Target, a phycobilisome protein from Cyanobacteriota: MHPKLETLFEEAENRYLKPEELTVLSQYVESLPERLEVYRQIRDREIDIMQTVADRLTAQFPQESKDTLERSIKNALLMLRYCAMAMLLNDEAFVKERLLGWLAQSIQTYKTQPIDSALYKLLNQQLAQSLTAKQINLLKPALVLAQTSLLKLEGASEPKS

Starting minibinder, 63 residues: MSKEEKIKIAEEFFEVLQEMNSSSEKSIRLGGDGPFEIDLNSPPDNDFFDKTYKKFIKILNKV

Modelled complex:
Amino acid sequence: MHPKLETLFEEAENRYLKPEELTVLSQYVESLPERLEVYRQIRDREIDIMQTVADRLTAQFPQESKDTLERSIKNALLMLRYCAMAMLLNDEAFVKERLLGWLAQSIQTYKTQPIDSALYKLLNQQLAQSLTAKQINLLKPALVLAQTSLLKLEGASEPKS
Amino acid sequence: MSKEEKIKIAEEFFEVLQEMNSSSEKSIRLGGDGPFEIDLNSPPDNDFFDKTYKKFIKILNKV
């Protein structure tokens, strides 16, 4: 649940909500049919999407070991699933608390920023072919947060002097 | 939003939350080798998802 929405719900137990606060809750509820549809499309198509991404990524990095590509693809599929969850809940903290905490250990161990940057571009292209512009706009806040955070961790972890 | 629409949304939301709280394994083919399996499990978090559903139902009743 979005932290702002959760806060407004708790305040409704203690006080009468203002019209603008009720509008925030109503806008979220009215968006739910589309959010549910986006989640179901991602769930149903995630393997087909990632198979296309995997094929293209292999072509871009033909000399990279399969183990390295497999780790990046596995992490990206997990990232996509958690972004879909965060989009449905309208809760970007879900990405930070569950996804980035868990994946940060893997990313700090394997320094694959060039591969992951190319992977995220390919994934974004496939998502744009699978979803409408309105649906992409629902997913984008979580997706951008996850992708930029993961790439930043990879760059920040390089020891240079 | 009508009562009927709220009931339909609540049912779909519950189904999705149950899916999120379940584990799954996926297979992706890489190169000429057979598929590798991807384990998308995180530990189930029944407390989080139950509380999330209850808060969601309360929100639906207010709007």

The site lay across the target's helices. It combined hydrophobic residues, including Leu32, Leu77, Met85, Leu88 and Phe94, with charged ones such as Arg43, Glu46, Glu70, Arg81 and Arg98. The binder covered it with two helices, two strands and their loops. All structures and binding changes were computed, not measured. Mutations were made in the binder, and each variant was compared with the parent, the best design up to that point.

Ser24Thr altered a first-strand residue that only grazed the target's Arg81. When it was modeled, the complex was essentially unaffected, and the parent stayed. Threonine also just brushed Arg81, so there seemed to be little to gain or lose.

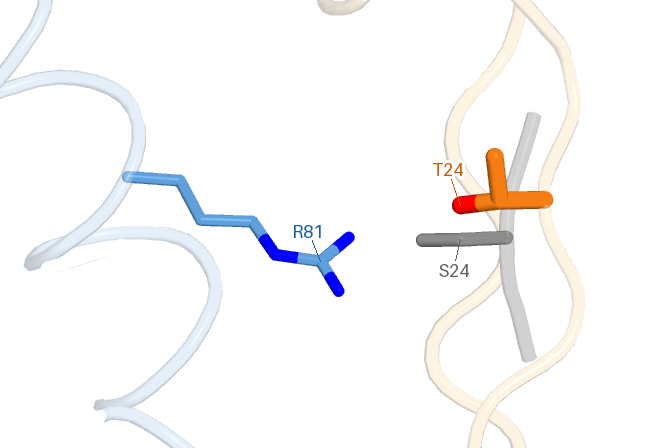
Ser24Thr beside Arg81, with the old side chain in gray, the new one in orange and the target's residues in blue. Here and below, any dashes link polar atoms that lie close in one sampled model; only those that persist from model to model count as bonds in the text.

Phe36Arg + Ile38Leu + Pro44Val changed the second strand and the following loop. Phe36 had rested on the target's Glu70 and Ile73, and Ile38 on its Lys74 and Leu77, while Pro44 had no steady contact. By the model's reckoning, this variant was a stronger binder, and it became the parent. Arg36 formed salt bridges with the target's Asp67 and Glu70, Leu38 met its Glu70 and Lys74, and Val44 reached its Phe94. A cation plausibly suited that acidic patch better than a ring, though no mutation was tested alone.

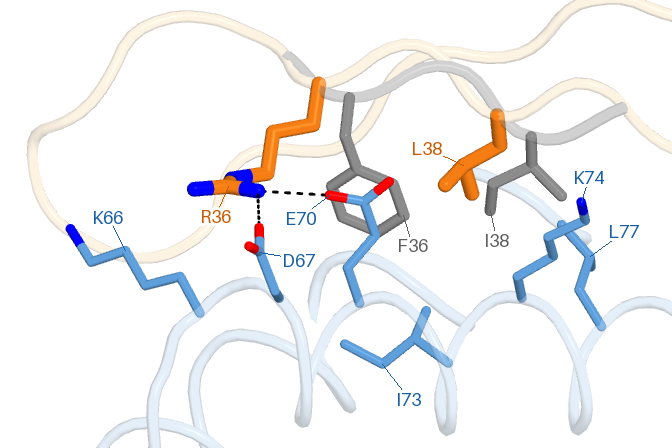
Phe36Arg and Ile38Leu with the target's Lys66, Asp67, Glu70, Ile73, Lys74 and Leu77.

Val16Ala shortened a first-helix residue lying against the target's Leu36, Tyr39 and Leu88. Carrying it, the binder was probably stronger than the parent, and the mutation was kept. Ala16 touched only Tyr39, now with a backbone hydrogen bond too. The smaller, helix-favoring residue may have let the helix settle closer.

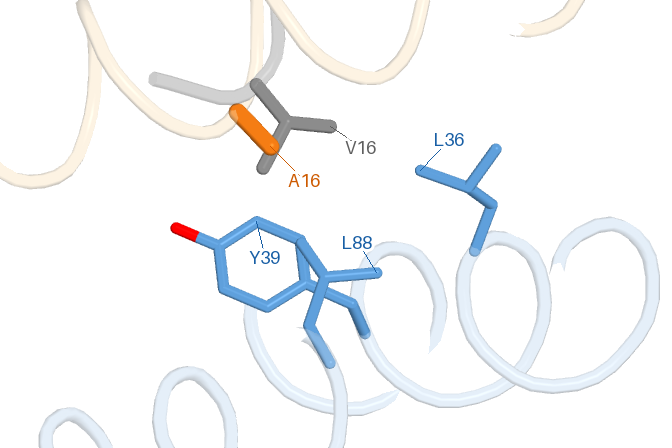
Val16Ala with the target's Leu36, Tyr39 and Leu88.

Ile9Leu + Pro43Val changed a first-helix contact with the target's Leu32 and Pro33, and a loop residue that skimmed its Tyr82. Against the parent, the pair likely won on binding, and both were carried forward. Leu9 kept the same partners, and Val43 made a backbone hydrogen bond to the target's Tyr82. Leucine favors helices and removing proline frees a backbone NH, so either could have helped.

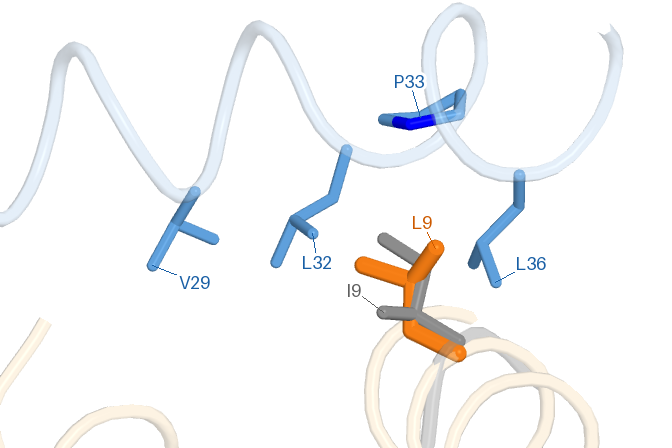
Ile9Leu with the target's Val29, Leu32, Pro33 and Leu36.

Glu19Ser + Met20Trp + Arg36Tyr replaced three contacts. Glu19 had paired with the target's Arg40, Met20 had lain against its Arg81, Tyr82, Met85 and Phe94, and Arg36 had bridged its Asp67 and Glu70. When the set was modeled, the complex was destabilized, and the parent stayed. Trp20 lay among the target's Tyr39, Arg43 and Arg81 and hydrogen-bonded to its Glu46, but Ser19 and Tyr36 could not form salt bridges. The lost charge pairs may have outweighed the new packing.

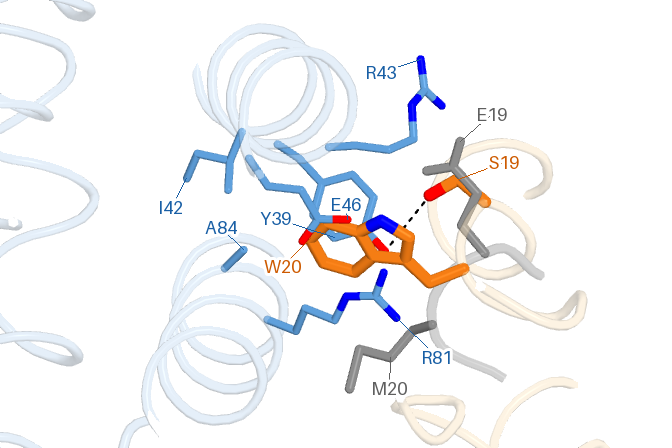
Met20Trp and Glu19Ser, with the old binder overlaid on the new pose, near the target's Tyr39, Arg43, Glu46 and Arg81.

Met20Arg changed that same methionine alone, between the target's Arg81, Tyr82, Met85 and Phe94. The model reckoned this variant a stronger binder, and it became the parent. Arg20 ran along the target's Tyr39, Arg81 and Met85 and formed a salt bridge with its Glu46. A long chain with a charged tip apparently supplied both packing and pairing, despite the like charge of Arg81. The binder's Glu19 now engaged the target's Tyr39 and Arg43.

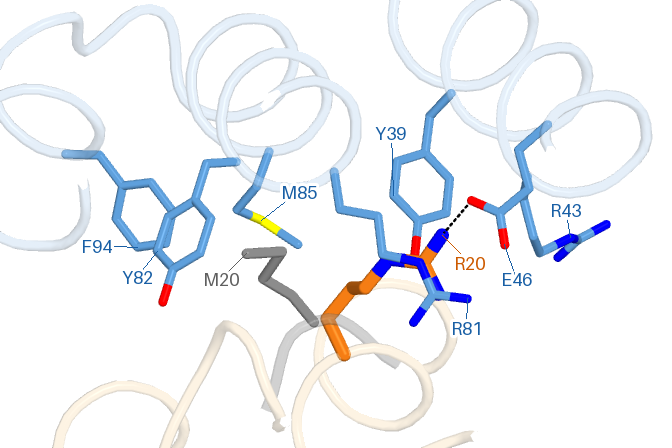
Met20Arg with the target's Tyr39, Glu46, Arg81, Tyr82, Met85 and Phe94.

Ser24Thr was tried in this parent, where the serine hydrogen-bonded to the target's Arg81. Carrying it, the binder was probably much weaker, and serine was retained. Thr24 had no steady contact, and the binder's Arg20 lost its bridge to the target's Glu46. The once-neutral swap presumably mattered now because there was a polar network to disturb.

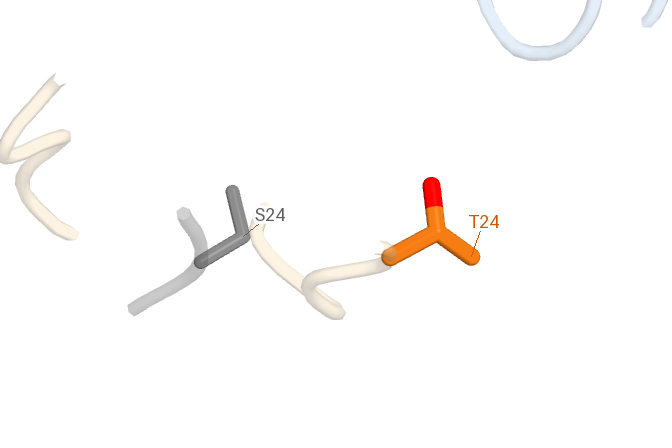
Ser24Thr, with the old binder overlaid on the new pose and no target residue close enough to draw.

Glu19Ser + Ser24Thr + Pro35Leu altered the binder's links to the target's Tyr39, Arg43 and Arg81, along with a loop proline that had no steady partner. Against the parent, the set likely lost on binding, and it was dropped. The pose shifted, and none of the new residues held a lasting contact. Lost polar bonds at binder positions 19 and 24 were a plausible cause.

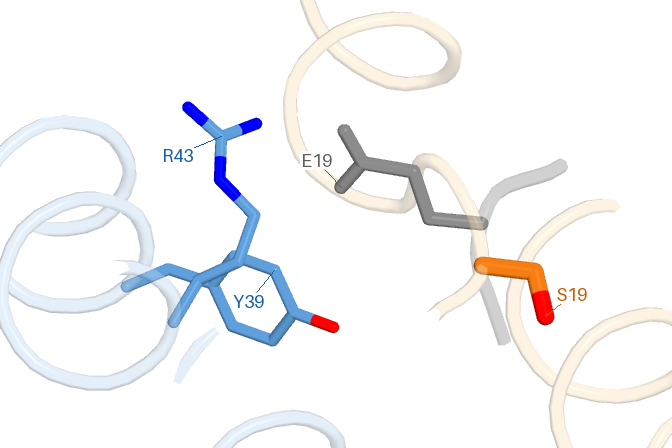
Glu19Ser with the target's Tyr39 and Arg43.

Leu17Ala + Lys55Arg changed both helices. Leu17 had touched the target's Met85, and Lys55 its Phe9 and, through a salt bridge, its Glu6. When the pair was modeled, the complex was greatly destabilized, and the parent stayed. The binder moved, with Ala17 hardly reaching the target's Tyr39 and Arg55 pairing with its Asp91 instead. Either lost packing or the redirected charge could have unseated it.

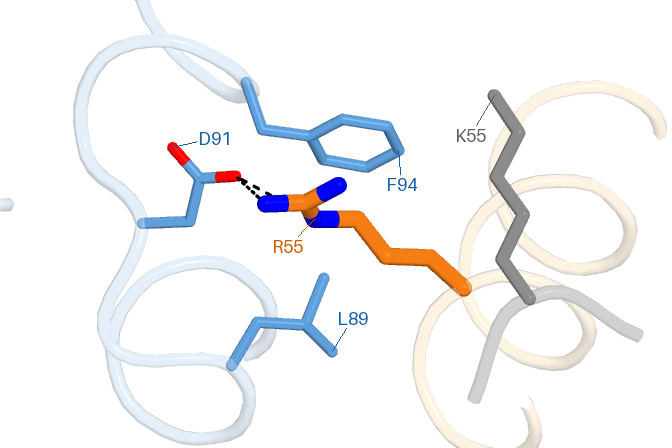
Lys55Arg, with the old binder overlaid on the new pose, near the target's Leu89, Asp91 and Phe94.

Leu60Ile changed a second-helix residue resting on the target's Val29. By the model's reckoning, this variant was a far weaker binder, and leucine stayed. Ile60 made no steady contact. Branching nearer the backbone probably cost it the reach this spot needed.

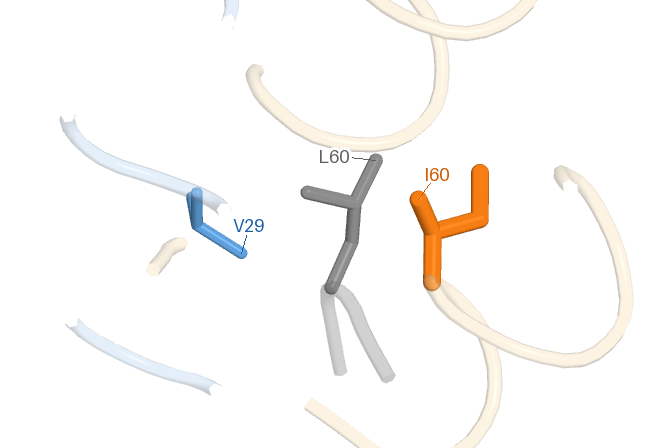
Leu60Ile with the target's Val29.

Glu15Arg + Ala16Val changed neighbors in the first helix. Glu15 had grazed the target's Arg43, and Ala16 had sat against its Tyr39 with a backbone hydrogen bond. Carrying both, the binder was probably much weaker, and neither was kept. Arg15 found no partner, and Val16 regained the target's Leu36 and Leu88 but lost the hydrogen bond. This fitted the earlier preference for alanine, although a positive charge near the target's Arg43 may also have hurt.

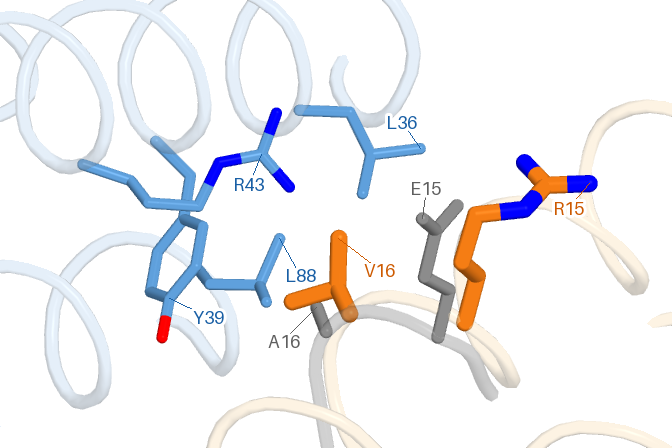
Ala16Val and Glu15Arg with the target's Leu36, Tyr39, Arg43 and Leu88.

Leu30Ile altered a loop residue lying on the target's Lys66, Leu69 and Glu70. Against the parent, it likely tied on binding, and the parent stayed. Ile30 kept those partners and added the target's Ile73, while the second helix lost two salt bridges. The loop seemed to accept either shape.

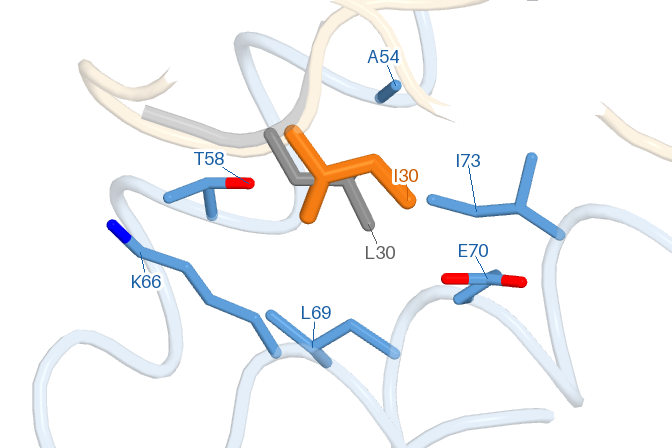
Leu30Ile with the target's Lys66, Leu69, Glu70 and Ile73.

Lys26Asp + Asp45Phe changed a first-strand lysine that touched the target's Ile47 near its Arg81, and a loop aspartate paired with its Arg98. When the pair was modeled, the complex appeared greatly destabilized, and the parent stayed. The binder could not be placed reliably, so no new contacts could be read. Losing the bridge to Arg98, or bringing an acid near the target's Glu46, remained only possible explanations.

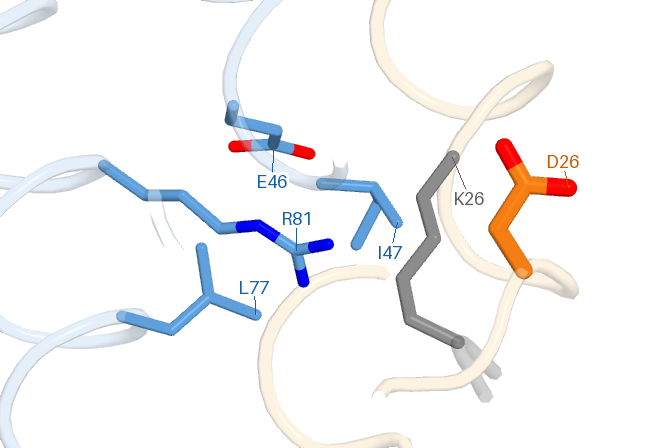
Lys26Asp with the target's Glu46, Ile47, Leu77 and Arg81.

Leu9Trp + Val43Phe enlarged two hydrophobic residues. Leu9 had met the target's Leu32 and Pro33, and Val43 its Arg81, Tyr82 and Phe94. The model rated this variant a far weaker binder, and it was dropped. Trp9 traded the target's Leu32 for Leu36, and Phe43 traded its Arg81 for Met85. The binder's Glu12, Glu19 and Arg20 each lost a packing contact, suggesting that one or both rings displaced the first helix.

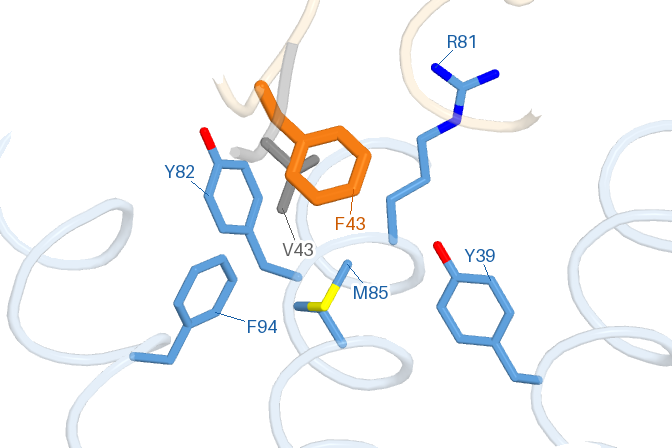
Val43Phe with the target's Tyr39, Arg81, Tyr82, Met85 and Phe94.

Phe56Tyr added a hydroxyl to a second-helix ring that lay on the target's Leu32. Carrying it, the binder was probably much weaker, and phenylalanine stayed. Tyr56 left Leu32 for the target's Phe9, Tyr28 and Leu89, hydrogen-bonding to the Leu89 backbone, and the binder's Lys55 lost its salt bridge. Accommodating the hydroxyl in this hydrophobic area seemingly cost more than the bond returned.

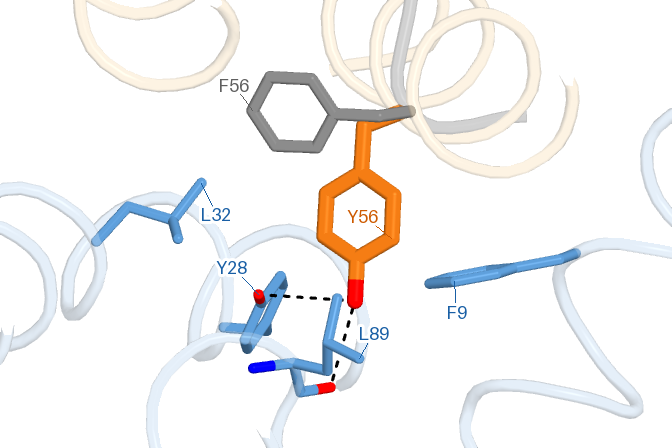
Phe56Tyr with the target's Phe9, Tyr28, Leu32 and Leu89.

Glu15Trp + Ile59Tyr put aromatics at a marginal contact with the target's Arg43 and a second-helix contact with its Leu25. Against the parent, the pair likely lost heavily on binding, and neither was kept. Trp15 still only skimmed Arg43, while Tyr59 moved to the target's Glu6, Phe9 and Leu89. The binder's Glu12 and Phe13 lost contacts, so the added bulk may have disturbed the seating of the helices.

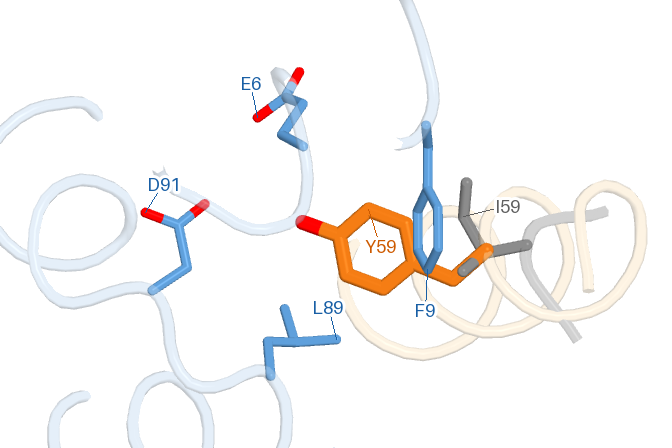
Ile59Tyr, with the old binder overlaid on the new pose, near the target's Glu6, Phe9, Leu89 and Asp91.

The best design was the Met20Arg variant, which also carried Ile9Leu + Val16Ala + Phe36Arg + Ile38Leu + Pro43Val + Pro44Val. It was predicted to bind far better than the start, with a confidently modeled interface.

Final sequence: MSKEEKIKLAEEFFEALQERNSSSEKSIRLGGDGPRELDLNSVVDNDFFDKTYKKFIKILNKV

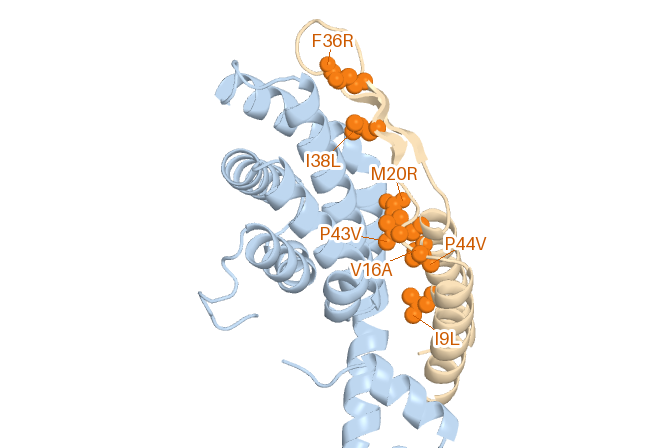
The final complex, with the target in pale blue, the binder in pale orange and side chains that differ from the start as orange spheres.

The predictions favored a binder with closely fitted hydrophobic residues and well-placed charges. Single mutations gave the clearest preferences: a small Ala16 against the target's Tyr39, a long cationic Arg20 reaching its Glu46, Ser24 bonding to its Arg81, a nonpolar Phe56 on its Leu32, and Leu60 on its Val29. Binder position 30 took leucine or isoleucine.

Combined mutations gave softer support to Arg36 at the target's Asp67 and Glu70, to Glu19 at its Arg43, to Asp45 at its Arg98 and to Lys55 at its Glu6. They also favored aliphatic residues at binder positions 9, 17, 38, 43, 44 and 59. The predictions weighed against adding large aromatics, removing paired charges, and branching near the backbone at binder positions 16, 60 and, once its hydrogen bond had formed, 24.